# Substitutions in a nanobody against an SCP2 domain-containing protein

The target is an SCP2 domain-containing protein from Myxococcota.

Target sequence: MPDPKTDFEKNLPEKISSDPDNAKSIDAVFLFKISGDEGGTWTVNCKDDPGVKEGESGDPDCTLELTSEDWQTISDNPSSAMQLYFQGKLKVSGDAMKATKLQQLLG

Starting nanobody, numbered sequentially along the chain: EVQLVESGGGLVQAGGSLRLFCAASGFTISDDFIAWLRQAPGKRREWVALIYTDGNAIYADSVKDRFTISRDNAKNTVSLQMNSLKPEDTAIYFCARISRTNKRLWGQGTQVTVSS

In silico complex, binder last:
Amino acid sequence: MPDPKTDFEKNLPEKISSDPDNAKSIDAVFLFKISGDEGGTWTVNCKDDPGVKEGESGDPDCTLELTSEDWQTISDNPSSAMQLYFQGKLKVSGDAMKATKLQQLLG
Amino acid sequence: EVQLVESGGGLVQAGGSLRLFCAASGFTISDDFIAWLRQAPGKRREWVALIYTDGNAIYADSVKDRFTISRDNAKNTVSLQMNSLKPEDTAIYFCARISRTNKRLWGQGTQVTVSS
């Protein structure tokens, strides 16, 4: 089971670099704020400079806030993100429509 | 003002079908994603289906292959076709808007009761 740090620092960057056009098609910059074990803040650029950077960079189109435990739930089963969103466990600010496109990358 | 109104609920035998409708007023539904959620007695509200602006849809595992969400932009509505209904599908069904401003809008719900 990958933790958030491994996902954001290894798995996601590798997914993005292996198919940058897929990532660019999402056309958004996402700021992730993960609380709890192995948590942190990462910016996932799916727009002009595809990749993942630690911390906040650029102007994010939406911000996603969740616990490390809930991130791992999504990582194991991306379809669970919608349940967590409507339960208030995945908090989205900004463009929620762009956030739903993340499954295209995560899935 | 801006509203979502659900309709089409009712009592149906297990194995039967119902079609729910979600009508928007005060805004153009074609610009937004629309979700269906449901709340069974004593349970938390759960997500059921989502339709994107391009007509593609995603479904919760519990309803996949039995429910179909579709949109009719000319009528400013979204519908949920529910087939092979089970008693476990008994719930109040709500539609909700997901928009670029992240301002949520909910309907008041329509009751679906599936008898065995």

All structures and binding outcomes here are computed, and none has been checked by experiment.

## p.Asn102Asp

Looking at p.Asn102Asp, the predicted binding verdict is neutral. The binder's Asn102, in CDR3, hydrogen-bonds to the target's Tyr85 and Val92 backbone and rests against its Ala96. Aspartate trades all of that for a hydrogen bond to the backbone of target Gly94, which may compensate. The starting design remains the current lead.

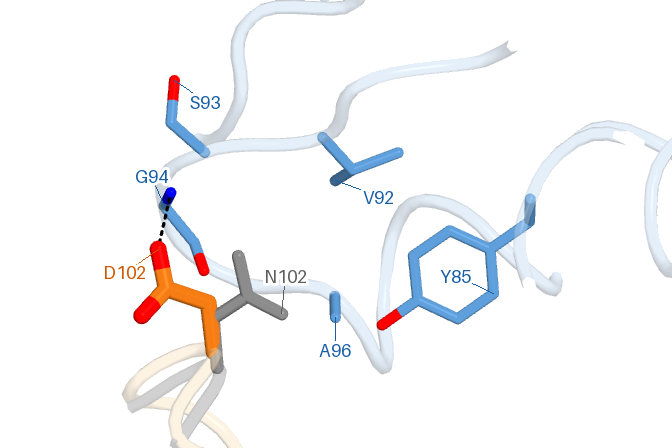
Close-up of p.Asn102Asp, with the old side chain gray, the new one orange, and target residues including Tyr85, Val92 and Gly94 blue. Here and below, any dashes link polar atoms that lie close in one sampled model; the description keeps to bonds found in a majority of the models.

## p.Tyr52Gly

With p.Tyr52Gly, the binder is expected to bind about as tightly. Tyr52 in CDR2 only grazes the target's Thr100, and glycine makes no lasting contact. Elsewhere, binder Ile58 reaches target Met82, while binder Ile98 leaves target Ala96 and Met97. The tyrosine seems to contribute little, and the current lead stands.

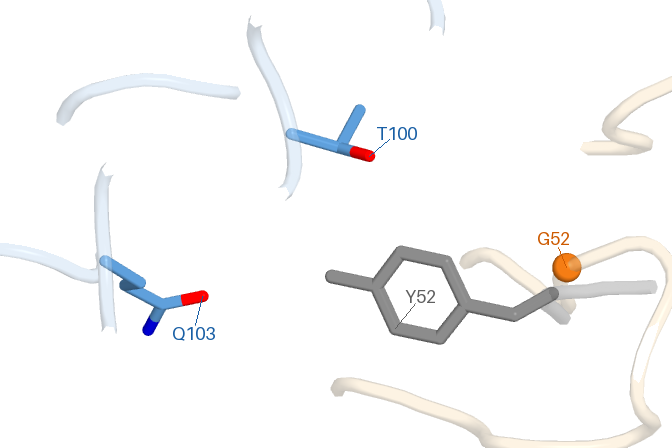
The p.Tyr52Gly substitution near target Thr100 and Gln103.

## p.Asp32Asn

If p.Asp32Asn is made, the binder is predicted to bind the target about equally well. This CDR1 position only brushes the target's Met97, before and after. Its negative charge appears dispensable, as one might expect with no partner on the target. The substitution is not kept.

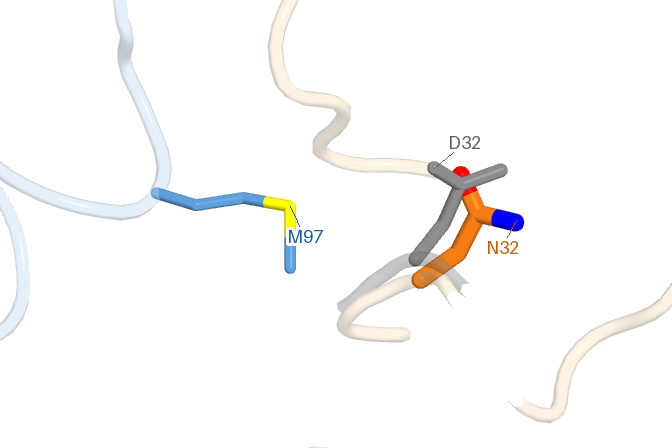
The p.Asp32Asn substitution beside target Met97.

## p.Tyr52Glu

If p.Tyr52Glu is engineered into this binder, the target should find it an essentially unchanged partner, by prediction. Glutamate replaces the faint touch on target Thr100 with a salt bridge to target Lys101, while binder Arg100 loses contact with target Met97. Exposed salt bridges often gain little because water competes for both charges, which may apply here. The current lead keeps Tyr52.

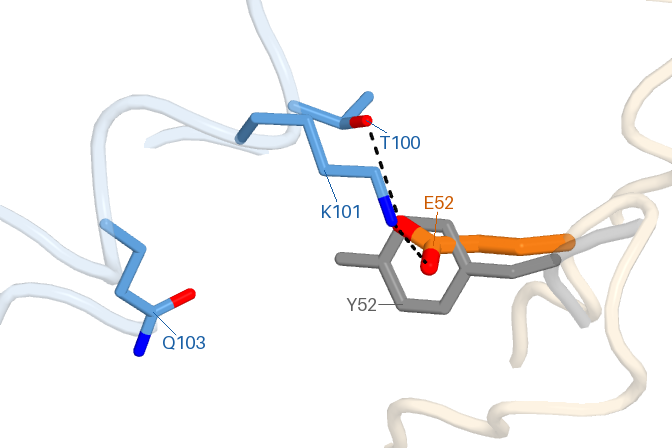
The p.Tyr52Glu substitution with target Thr100, Lys101 and Gln103.

## p.Asp32Arg

For p.Asp32Arg, the computed binding verdict is neutral. Arginine, like aspartate, only skims the target's Met97, and binder Asn102 slips off target Ala96. Position 32 has now tolerated negative, neutral and positive side chains, suggesting that it lies outside the working interface. The current lead is unchanged.

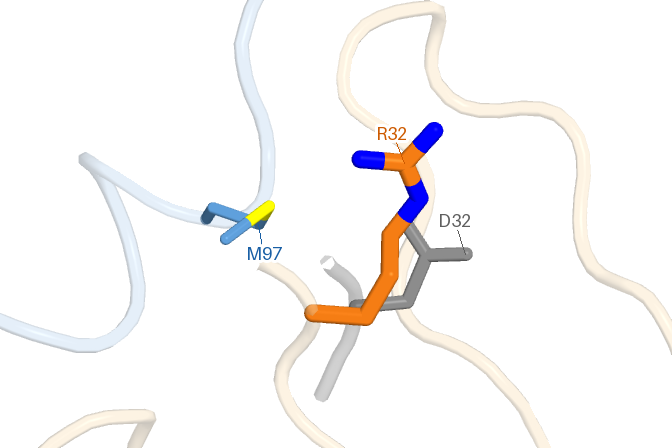
The p.Asp32Arg substitution beside target Met97.

## p.Tyr52Phe and p.Arg104Lys

With p.Tyr52Phe and p.Arg104Lys, the binder is expected to bind more tightly. Phe52 settles against the target's Thr100, which tyrosine hardly reached. In CDR3, Arg104 lies against target Tyr85 and hydrogen-bonds to its backbone. Lys104 also touches and bonds to Tyr85, and extends its contact to target Phe86.

Binder Phe33 gains contact with target Ala96, binder Thr53 meets target Met97, and binder Arg100 forms a backbone-to-backbone hydrogen bond with Ala96. In exchange, binder Ile98 leaves Ala96 and Met97, and binder Asn102 leaves Ala96. Lysine's flexible carbon chain plausibly suits the target's aromatic rings, but this candidate alone cannot divide the credit. Both substitutions enter the current lead.

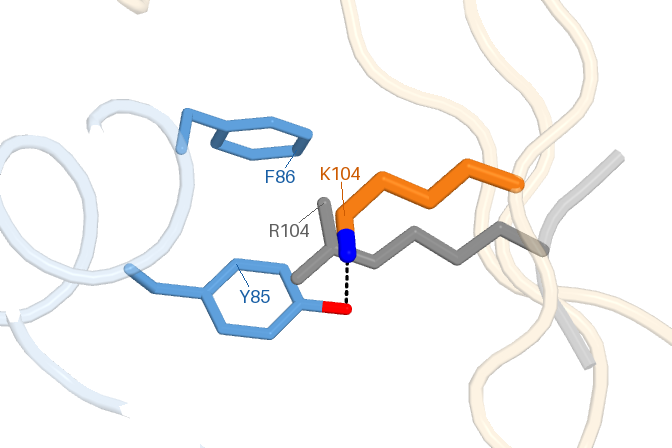
The p.Arg104Lys substitution with target Tyr85 and Phe86.

## p.Phe52Glu

If p.Phe52Glu is made, the binder is predicted to bind the target better. Where phenylalanine leans on the target's Thr100, glutamate hydrogen-bonds to it, a natural pairing for a residue with a hydroxyl group. Binder Asn102 recovers its contact with target Ala96, and binder Phe33 gives its own up. This candidate becomes the current lead.

Glu52 made no clear difference earlier, when it paired with target Lys101 and the binder still carried Arg104. The two Glu52 candidates differ only at position 104, so Lys104 probably contributes, and the value of glutamate seems to depend on its context.

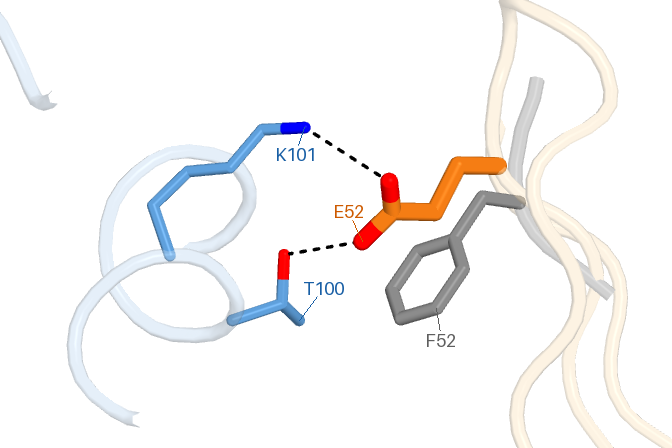
The p.Phe52Glu substitution with target Thr100 and Lys101.

## p.Phe33Tyr and p.Thr101Tyr

If p.Phe33Tyr and p.Thr101Tyr are engineered into this binder, the target is predicted to find it a far looser partner. Tyr33 in CDR1 keeps phenylalanine's contacts with target Met97 and Thr100, and CDR3 position 101 remains at the fringe of target Gly94.

Binder Ile98 gains target Ala96, but the binder's Glu52 and Asp61 lose their hydrogen bonds to target Thr100 and Asn77, respectively, and its Thr53 leaves Met97. The local contacts do not explain so large a drop, and either tyrosine could be responsible. Neither is kept.

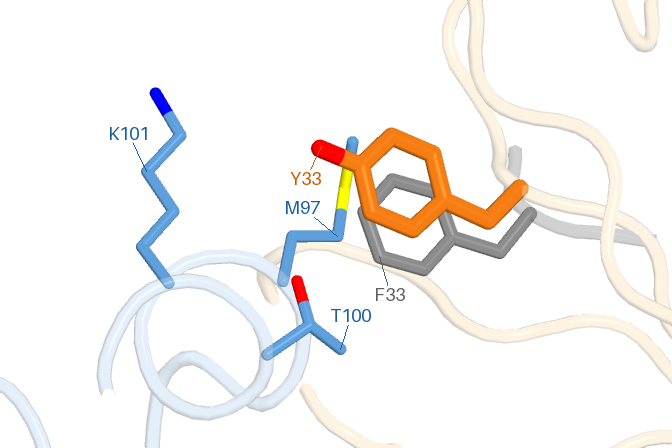
The p.Phe33Tyr substitution with target Met97, Thr100 and Lys101.

## p.Phe33Ser

Looking at p.Phe33Ser, the predicted binding verdict is unfavorable. Serine still touches the target's Met97 but no longer reaches its Thr100. The binder's Leu50, Ile58 and Ile98 find new contacts, yet its Glu52, Thr53 and Asp61 lose theirs with target Thr100, Met97 and Ser79, respectively. A small polar side chain probably cannot cover this surface as the ring does, and the current lead retains Phe33.

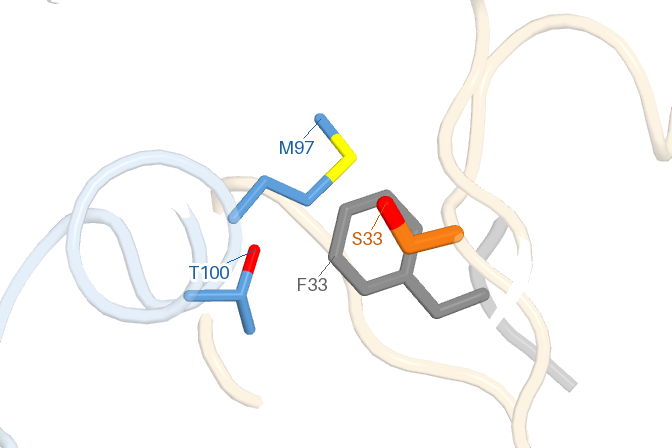
The p.Phe33Ser substitution with target Met97 and Thr100.

## p.Leu50Asn

With p.Leu50Asn, the binder is expected to bind less tightly. Leu50 in CDR2 sits against the target's Met82, which asparagine scarcely reaches. Binder Phe33 picks up contact with that methionine, but the binder's links from Glu52 to Thr100, Thr53 to Met97 and Asp61 to Ser79 disappear. An amide is likely a poor replacement for leucine beside a greasy methionine, and Leu50 stays.

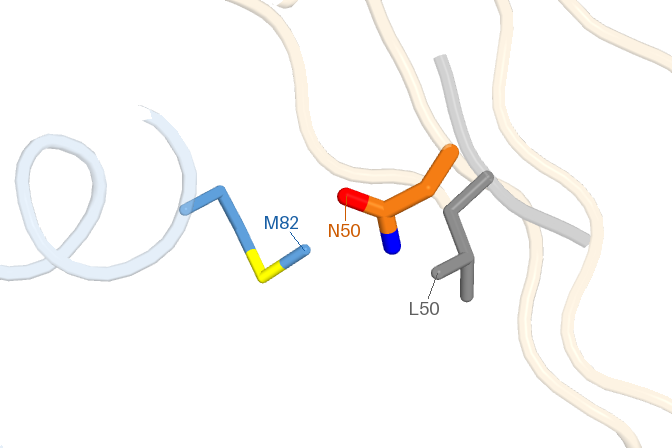
The p.Leu50Asn substitution beside target Met82.

## p.Arg100Asp

If p.Arg100Asp is made, the binder is predicted to bind the target worse. Arg100 in CDR3 forms a salt bridge with the target's Asp95 and lies along its Met97. Aspartate keeps neither interaction and puts a negative charge against Asp95, the likely source of the penalty.

Binder Ile98 gains contacts with target Ala96 and Met97, and binder Ser99 makes a backbone hydrogen bond with Ala96. However, the binder's Glu52, Thr53 and Asp61 again lose interactions. The current lead keeps its arginine.

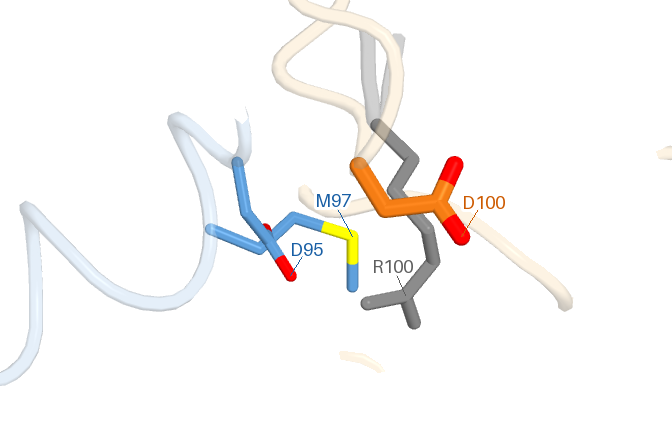
The p.Arg100Asp substitution with target Asp95 and Met97.

## p.Ala35Leu and p.Ile98Met

If p.Ala35Leu and p.Ile98Met are engineered into this binder, the target is expected to find it a much looser partner. Position 35 in CDR1 touches target Phe86 as either alanine or leucine. In CDR3, Ile98 contacts target Tyr85 and Phe86, whereas methionine drops Phe86 and stretches toward Ala96, Met97 and Thr100.

The binder also loses the Lys104 hydrogen bond to Tyr85, the Thr53 contact with Met97 and the Asn102 contact with Ala96. The bulkier leucine and longer methionine may disturb a close fit around Phe86, though their effects cannot be separated. Both are discarded.

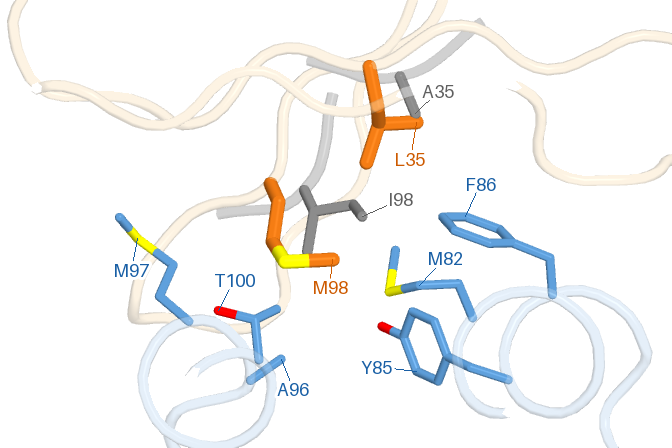
The p.Ala35Leu and p.Ile98Met substitutions with target residues including Tyr85, Phe86 and Met97.

## p.Phe33Gln and p.Asn102Val

For p.Phe33Gln with p.Asn102Val, the computed binding verdict is unfavorable. Gln33 still touches the target's Met97 and Thr100, and adds hydrogen bonds to Thr100 and the Met97 backbone. Val102 has no stable contact, giving up asparagine's interactions with target Tyr85, Val92 and Ala96.

Binder Leu50 gains Thr100 and binder Ile98 shifts from Tyr85 to Ala96 and Met97, while the binder's Glu52 and Thr53 lose their partners. Unlike the tolerated aspartate, valine has no side-chain hydrogen bonding to offer, but losing the ring at position 33 could matter just as much. The current lead stands.

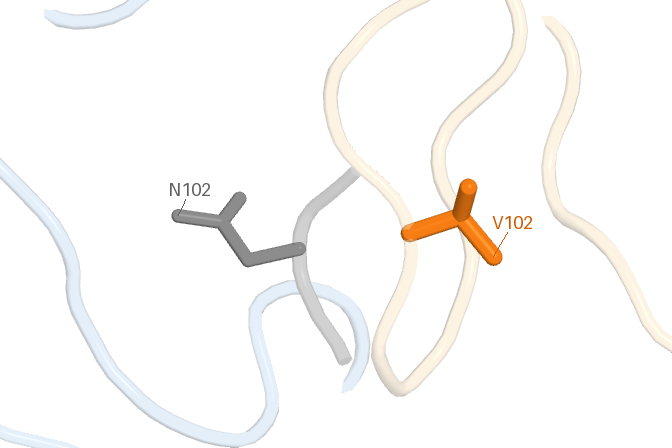
The p.Asn102Val substitution, with the old binder overlaid on the new pose and no target residue near enough to draw.

## p.Asp31Ser

With p.Asp31Ser, the binder is expected to bind about as tightly. Both side chains at this CDR1 position make only glancing contact with the target's Met97, so there seems little to gain or lose. Asp31 is retained.

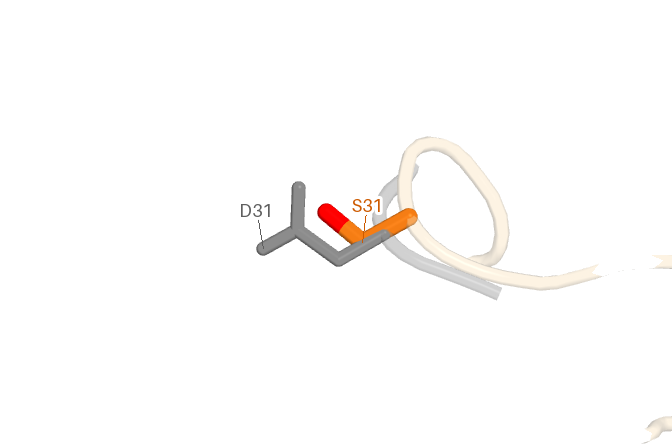
The p.Asp31Ser substitution, with no target residue near enough to draw.

## p.Asp31His and p.Ile98Tyr

If p.Asp31His and p.Ile98Tyr are made, the binder is predicted to bind the target worse. His31 stays at the edge of target Met97. Tyr98 spreads across the target's Met82, Tyr85, Ala96, Met97 and Thr100 and hydrogen-bonds to the Ala96 backbone, but abandons Phe86.

Meanwhile, the binder's Leu50, Thr53 and Asn102 lose Met82, Met97 and Ala96, respectively. The large ring may be displacing its neighbors, although a cost from histidine cannot be excluded. Neither substitution is carried forward.

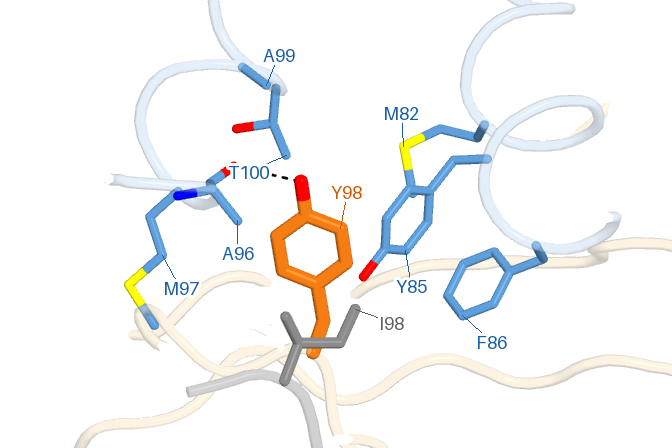
The p.Ile98Tyr substitution with target residues including Met82, Tyr85, Phe86 and Ala96.

## p.Asp32Ala and p.Phe33Trp

If p.Asp32Ala and p.Phe33Trp are engineered into this binder, the target is predicted to find it a looser partner. Ala32 loses the faint contact with target Met97. Trp33 adds target Ala96 to phenylalanine's contacts with Met97 and Thr100, while binder Ile98 comes away from target Tyr85. Given the earlier tolerance at position 32, tryptophan's bulk is the likelier cause, but it is not tested alone. The current lead is unchanged.

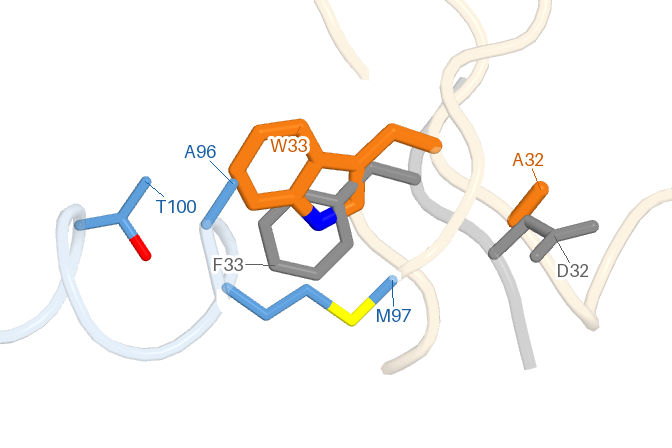
The p.Asp32Ala and p.Phe33Trp substitutions with target Ala96, Met97 and Thr100.

## What this target wants from a binder

The best design carries p.Tyr52Glu and p.Arg104Lys. It is predicted to bind far better than the starting nanobody, with moderate confidence in the modeled interface.

Final sequence: EVQLVESGGGLVQAGGSLRLFCAASGFTISDDFIAWLRQAPGKRREWVALIETDGNAIYADSVKDRFTISRDNAKNTVSLQMNSLKPEDTAIYFCARISRTNKKLWGQGTQVTVSS

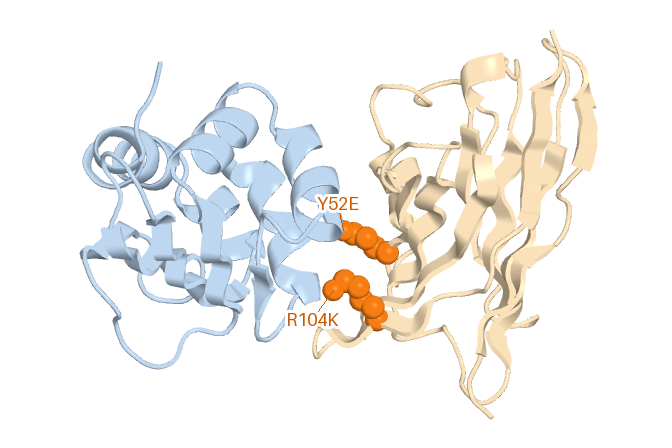
The final complex, with the target pale blue, the binder pale orange, and side chains that differ from the start as orange spheres.

The predictions favor a close hydrophobic fit around the target's Met82, Tyr85, Phe86 and Met97. The binder's Ala35 and Ile98 meet Phe86 alongside framework residues Leu37, Trp47 and Trp106, which were never varied. Leucine suits binder position 50 against Met82, and phenylalanine remains the preferred choice at position 33, over Met97 and Thr100.

Around that core, the models favor binder Glu52 bonding to target Thr100, together with binder Lys104 against Tyr85 and Phe86. They also favor a positive side chain at binder position 100 facing target Asp95, and probably a hydrogen-bonding one at 102. Binder Asp61 adds bonds to target Asn77 and Ser79, while positions 31 and 32 appear to offer little.

The predictions argue against serine at binder position 33, asparagine at 50 and a negative charge at 100. Larger side chains at 33, 35 and 98 also call for caution, although they were tried only in paired substitutions. Extra contacts from a bigger residue are a poor guide here, because its neighbors often lose theirs.